The target is a bacterial transcriptional regulator of the XRE family. The site combines a helical surface rich in alanine and other nonpolar residues with neighboring loops and helices that offer charged side chains and exposed backbone.

Target sequence: MFNIQLKEVHIGQEIDKRREELNMSKSEFGRLIGVPQQHVNRIFEKASIDTAKLIKISRVLDFNFFSLYCDIPNNVYAYMAAVALGDGNAMNNIGDAALASIIEQQKLKIEGMEESKTLLIDQINGLKDQISQLKSQLDDKNELINIYKQRVNQ

The starting design is a helical minibinder of 89 residues: SRRRRRRIRALLLEASIPYFKIMMRGPTRREVEELAESYARIAAEVRESGDERYARIVQRQARGLLKLAERVGSPEAVEKLERILRSFQ

Computed backbone of the complex, before any changes:
Amino acid sequence: MFNIQLKEVHIGQEIDKRREELNMSKSEFGRLIGVPQQHVNRIFEKASIDTAKLIKISRVLDFNFFSLYCDIPNNVYAYMAAVALGDGNAMNNIGDAALASIIEQQKLKIEGMEESKTLLIDQINGLKDQISQLKSQLDDKNELINIYKQRVNQ
Amino acid sequence: SRRRRRRIRALLLEASIPYFKIMMRGPTRREVEELAESYARIAAEVRESGDERYARIVQRQARGLLKLAERVGSPEAVEKLERILRSFQ
């Protein structure tokens, strides 16, 4: 059985937040809903607005603001996902099992990435050792060259 | 292989949760672009697997996401989703 919770919503704040998510100016928003720009902030200050206005704003901002009042938990969306994948027994436990399967796969991915990181660090350290050895060899050869230069000048 | 199919299923479940959320609430450009990227990876794995059922699911969800990409005005997401759909033809 799914547990759908009703929430208190400061609708003006949520409208303003969605407008910002779309990178829409207050001027453009006011134009689209038929409100002068100087009156737009009044909408954002309201904790509630009438449903007809909320429908219009929902269409303009491409967001179902009515959904904010009814909090749908993630195991419901996981159930919808399991049904879409053709899981014939997608009951309330399957939604939770689908989330657990996702979490387990992410844990395995993180473990694999940590192993790859360790291997790369080992490779870096090996290359650092090779560079140090090559620098030592170069220093030795340069010293020999300087010895030969001194012999020739004599 | 059995391990590949299990991984693809988990990837599809993981992506389907935000997919259904934005279908019910509304998308931002960022959300659509992130999902398009996820579906590109999933589509590549499904094509390599040869699983026709997952191929149909990915195509159906990519078509839905393409409509959202057009609505949010993301040419990058549109191009990516069209490429995904062409890859199954």
């Amino acid at each position: 059985m799914f547990n759908i919770q009703l929430k208190e919503v400061h609708i003006g704040q949520e409208i303003d937040k969605r407008r910002e998510e779309l990178n829409m100016s207050k001027s453009e928003f006011g134009r689209l809903i038929g409100v002068p720009q100087q009156h737009v902030n009044r909408i954002f200050e309201k904790a509630s607005i009438d449903t007809a206005k909320l429908i219009k704003i929902s269409r303009v901002l491409d967001f179902n603001f009515f959904s904010l009042y009814c909090d749908i938990p993630n195991n419901v969306y996981a159930y919808m996902a399991a049904v879409a994948l053709g899981d014939g027994n997608a009951m309330n436990n399957i939604g939770d099992a689908a989330l657990a399967s996702i979490i387990e796969q992410q844990k395995l991915k993180i473990e694999g990435m940590e192993e790859s990181k360790t291997l790369l660090i080992d490779q870096i350290n090996g290359l650092k050792d090779q560079i140090s050895q090559l620098k030592s060899q170069l220093d030795d050869k340069n010293e020999l060259i300087n010895i030969y230069k001194q012999r020739v000048n004599q | 292989s059995r391990r590949r199919r299990r991984r693809i299923r988990a990837l599809l479940l993981e992506a389907s949760i935000p997919y259904f959320k934005i279908m019910m609430r509304g998308p931002t450009r960022r959300e659509v672009e992130e999902l398009a990227e996820s579906y590109a990876r999933i589509a590549a794995e499904v094509r390599e697997s040869g699983d026709e059922r997952y191929a149909r699911i990915v195509q159906r969800q990519a078509r839905g996401l393409l409509k959202l990409a057009e609505r949010v005005g993301s040419p990058e997401a549109v191009e990516k989703l069209e490429r995904i759909l062409r890859s199954f033809q």

All structures and outcomes here are computed predictions, and none comes from an experiment.

At the start, the binder's first helix lays L12, L13, S16, I17 and F20 against the target helix spanning Y77 to L85. Farther along, binder R25 meets target F63 and N64. Each variant is made from, and compared with, the best design so far, called the reference.

## E14N and F20D

Together, E14N and F20D sharply reduce predicted binding, leaving no reliable placement for the binder. In the reference, these first-helix residues both reach the target: E14 contacts I102 and Q106, while F20 covers M80, A81 and A84. Putting a charge on that nonpolar patch is probably costly, though E14N may contribute.

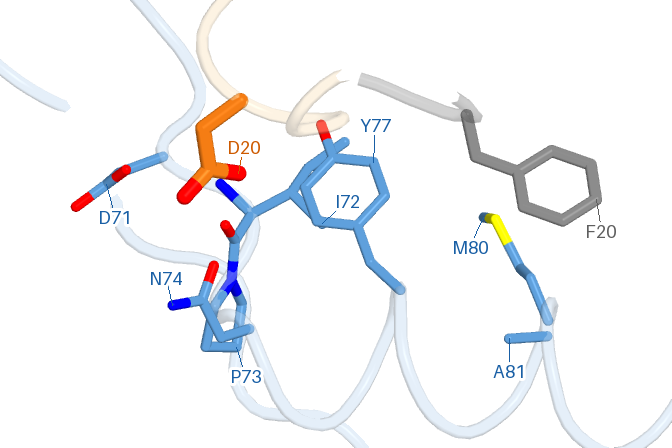
F20D overlaid on the reference pose near target Y77, M80 and A81, with the old side chain gray, the new one orange and target residues blue. Throughout, dashed lines are the polar contacts of just the one model drawn; the text counts only contacts that most of the models share.

## S16M and R25E

S16M with R25E comes out far behind in the prediction, with an uncertain binding mode. Binder S16 normally sits against target A81, where methionine may be too bulky. Glutamate may also be a poor substitute for R25, which rests on target F63 and pairs its backbone with that of N64.

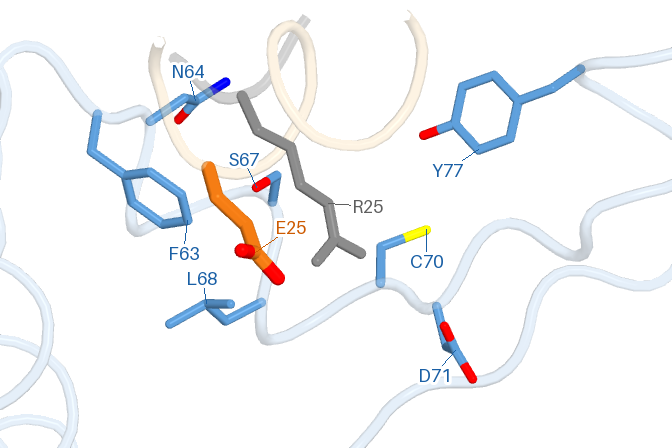
R25E overlaid on the reference pose beside target F63 and N64.

## K21R and R25H

With K21R and R25H, predicted binding is essentially unchanged, so the reference stays. R21 keeps the hydrogen bond to target N74 and the contact with Y77, and H25 preserves the interactions with F63 and N64. Both seem adequate substitutes, although binder M24 loses touch with target Y77.

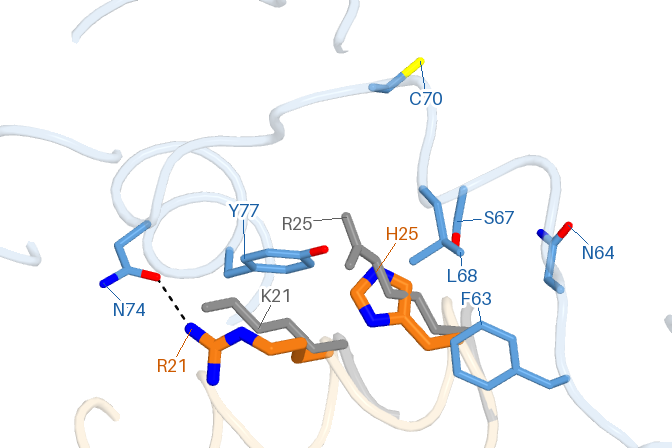
K21R and R25H with target F63, N64, N74 and Y77.

## R7D and G26K

R7D plus G26K brings a large predicted loss. Binder R7 only grazes target Q105, and G26, in the loop after the first helix, brushes R18, D62 and F63. These faint contacts explain little, and the variant cannot be placed with confidence. Perhaps the loop needs glycine's small size or flexibility.

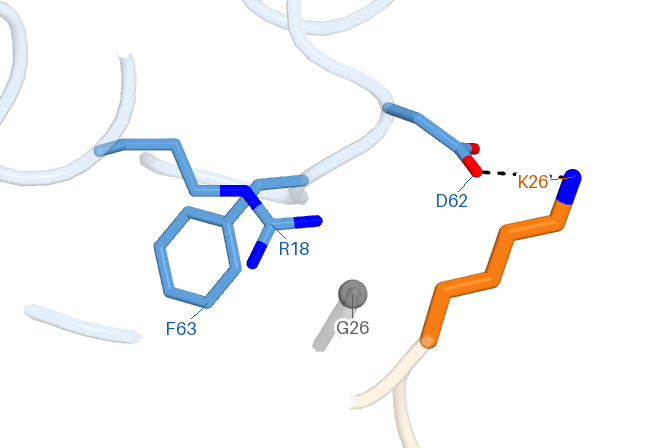
G26K near target R18, D62 and F63.

## K21N and R25L

K21N and R25L reduce predicted binding, and the pose becomes uncertain. Asparagine may be too short to reach target N74 and Y77 as lysine and arginine do. Leucine may suit the partly polar surroundings of target F63 less well than arginine or histidine.

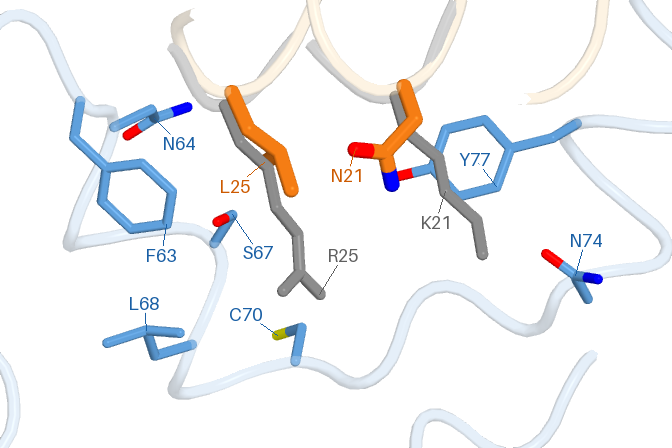
K21N and R25L beside target F63, N64, N74 and Y77.

## E14Y and T28N

E14Y and T28N leave the prediction about level and are not retained. Y14 gives up the contacts with target I102 and Q106, and loop residue N28 only skims E21, where threonine packed. Binder M24 gains a backbone hydrogen bond to target N64. The lost contacts seem dispensable, or else offset by that bond.

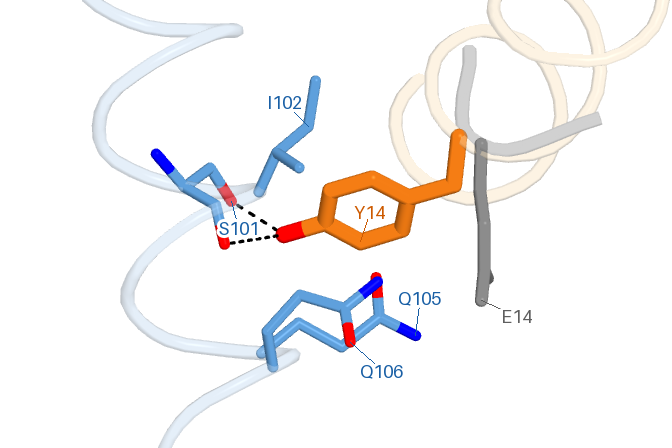
E14Y near target I102, Q105 and Q106.

## L12E, E14N and R60I

Combining L12E, E14N and R60I greatly reduces predicted binding and yields no dependable pose. Binder L12 lies against target L85, a nonpolar partner that glutamate probably suits poorly. The changes at E14 and at third-helix R60, which lightly touches target A84, could add to the loss.

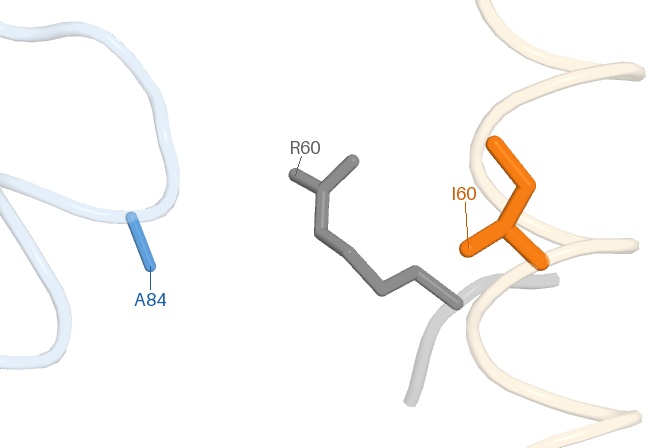
R60I overlaid on the reference pose next to target A84.

## G26N and R71H

The variant carrying G26N and R71H falls far behind in the prediction, and its placement is unresolved. R71, on the binder's third helix, forms a salt bridge with target D62 that a shorter, mostly neutral histidine is unlikely to keep. The loop glycine is also gone, so either mutation could be responsible.

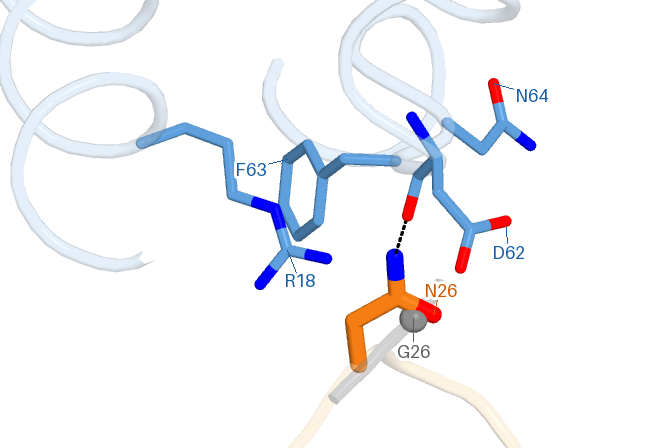
G26N with target R18, D62, F63 and N64.

## L12F and L13N

L12F and L13N produce a large predicted loss, with no trustworthy arrangement of the complex. Both leucines touch target L85, and L13 also reaches A81, A98 and I102. Asparagine's amide would probably lack hydrogen-bond partners there, while phenylalanine at 12 may add crowding.

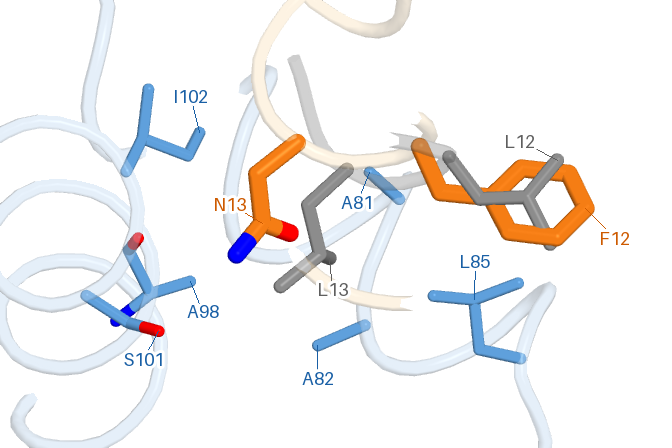
L12F and L13N overlaid on the reference pose among target A81, L85, A98 and I102.

## M24W and I57V

M24W and I57V improve predicted binding, and both enter the reference. Where methionine leaned on target Y77, tryptophan packs against S67 and I72 and makes a backbone hydrogen bond to N64. Its broad ring plausibly fills this region better. On the third helix, V57 keeps the contact with target L85 and binder Y54 joins it, so the gain may come from either site.

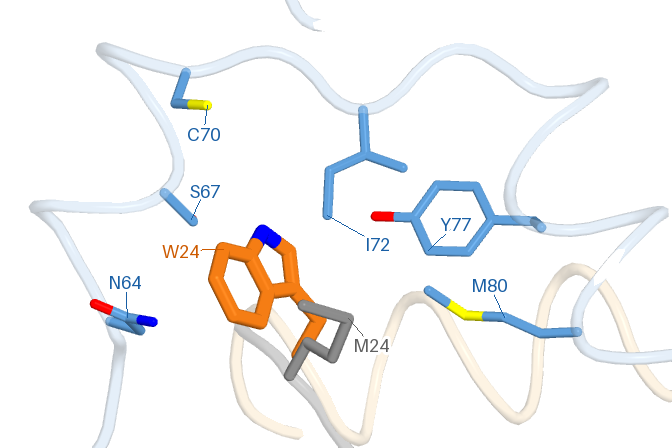
M24W among target N64, S67, I72 and Y77.

## L13F and R83E

L13F paired with R83E comes out behind in the prediction. The reference's L13 now touches target A81, A82 and L85, and phenylalanine adds A78. Binder W24 picks up target Y77, but V57 loses L85. Position 83, on the fourth helix, has no lasting contact in either form. The contacts do not clearly explain the loss.

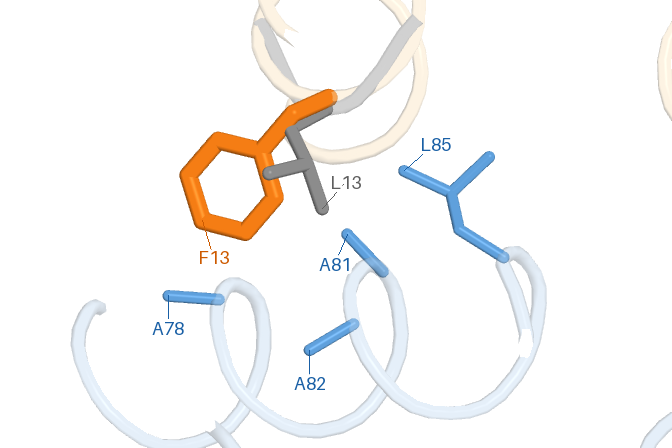
L13F against target A78, A81, A82 and L85, with the old binder overlaid on the new pose.

## L13F, I17Q and E52R

Predicted binding is reduced by L13F, I17Q and E52R together. Binder I17 rests on target Y77 and A78, whereas third-helix E52 has no steady partner on the target. Changing two neighbors on the binding face may disturb their fit, but the pose is too uncertain to tell.

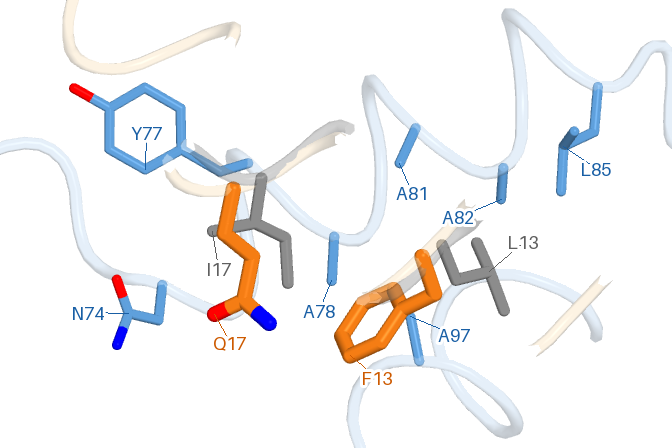
L13F and I17Q overlaid on the reference pose near target Y77, A78, A81 and L85.

## W24D and V32A

W24D with V32A gives a predicted loss. Aspartate hydrogen-bonds to target Y77 but surrenders tryptophan's contacts with N64, S67 and I72, and binder R60 loses a hydrogen bond to the backbone of target A84. Since second-helix position 32 makes no stable contact, the missing ring is the likelier cause.

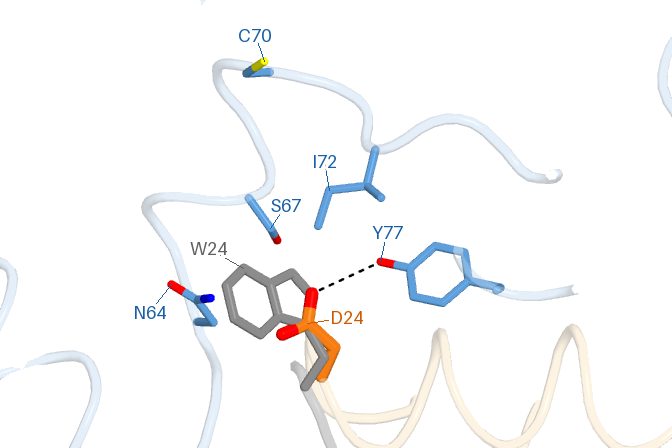
W24D with target N64, S67, I72 and Y77.

## P27A, V32A and R53H

P27A, V32A and R53H come out ahead in the prediction, and all three carry forward. A27 keeps the backbone hydrogen bond to target R18, while H53 bonds to the backbone of L85 where arginine used G86. A32 still has no steady contact.

Binder R29 now packs against and hydrogen-bonds with target E21, although W24 slips off S67. Removing proline may let the loop settle R29 into place, but no mutation is isolated here.

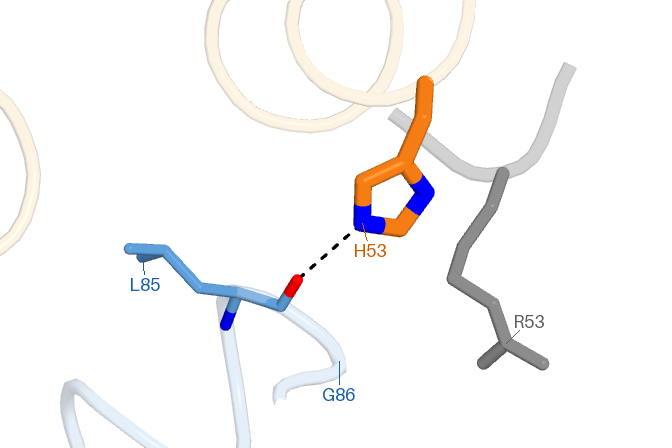
R53H beside target L85 and G86.

## G26A and R60Q

G26A and R60Q strongly reduce predicted binding. Alanine packs against target F63, which glycine only brushed, and binder W24 regains S67. However, Q60 drops the hydrogen bond to target A84, and binder R29 no longer packs against E21. Even a methyl group may distort the loop, though the lost bond could matter too.

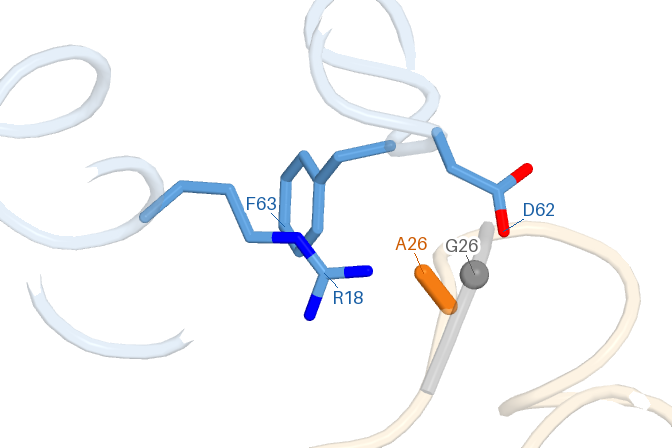
G26A next to target R18, D62 and F63.

## W24P and A27P

A large predicted loss follows W24P and A27P. P24 loses the hydrogen bond to target N64 and the packing on I72, and proline probably disrupts the end of the helix. P27 keeps the bond to target R18. Binder R9 gains a hydrogen bond to target N93, but R29 loses its packing on E21, consistent with alanine suiting the loop better.

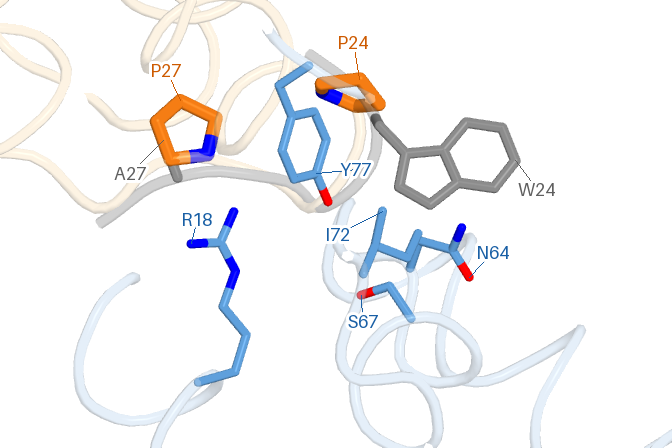
W24P and A27P near target R18, N64 and I72.

## L13F and L68K

L13F and L68K deliver a predicted gain and become part of the reference. F13 retains target A81, A82 and L85 and extends to A78, S101, I102 and Q105. On the third helix, K68 forms a salt bridge with target D62, where leucine had no steady contact.

Binder R71 trades its own bridge to D62 for a hydrogen bond to the backbone of target V60, and R6 pairs with E104. Meanwhile, binder V57 and R60 lose their links to L85 and A84. Because L13F also appears in two losing variants, its value probably depends on context, or K68 supplies much of the gain.

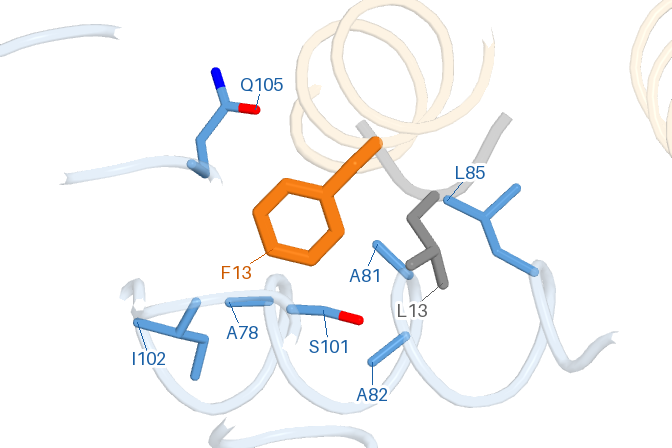
L13F among target A78, A81, A82, L85, S101, I102 and Q105.

## R6E, I17Q and P18T

R6E, I17Q and P18T leave predicted binding roughly unchanged and are not adopted. E6 loses the salt bridge to target E104, and binder F13 loses Q105. Q17 packs against target Y77 and A78 as isoleucine does, suggesting that glutamine can serve here. Position 18 has no persistent contact before or after.

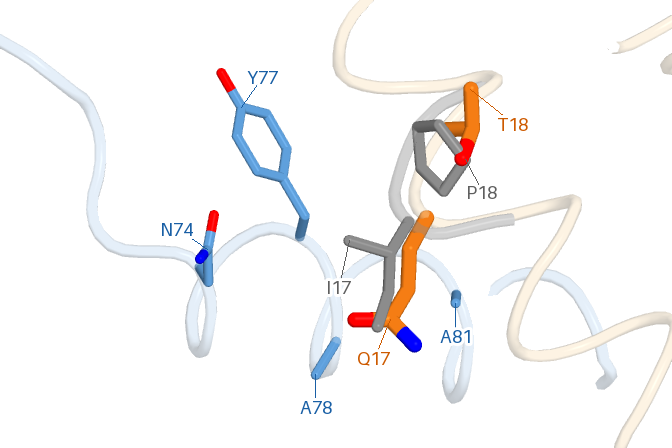
I17Q and P18T with target N74, Y77, A78 and A81.

## What the target wants

The best design carries L13F, M24W, P27A, V32A, R53H, I57V and L68K. It comes out far ahead of the start in the prediction, with a confidently modelled interface.

Final sequence: SRRRRRRIRALLFEASIPYFKIMWRGATRREAEELAESYARIAAEVRESGDEHYARVVQRQARGLLKKAERVGSPEAVEKLERILRSFQ

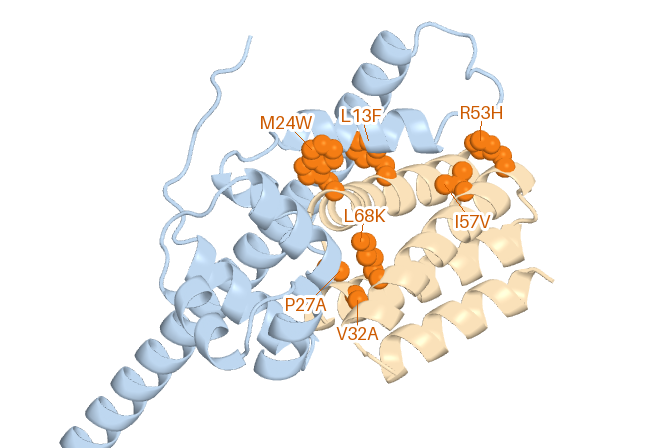
The final complex, with the target pale blue, the binder pale orange and side chains that differ from the start as orange spheres.

The predictions favor a largely nonpolar first-helix face against target Y77 to L85: leucine at binder position 12, leucine or, in a suitable context, phenylalanine at 13, a small residue at 16 and phenylalanine at 20. Binder H53 and Y54 support it at target L85.

Toward the target's loops, they favor tryptophan at binder position 24, lysine or arginine at 21, and arginine or histidine at 25. Glycine at 26 and alanine at 27 accompany R29's contact with target E21, and a positive side chain from the third helix suits target D62.

Binder positions 14 and 17 tolerate some change. The predictions disfavor variants with acidic residues at 12, 20, 24 or 25, asparagine at 13, proline at 24, or a replacement for G26. Since every variant combines mutations, these preferences for individual positions remain inferences.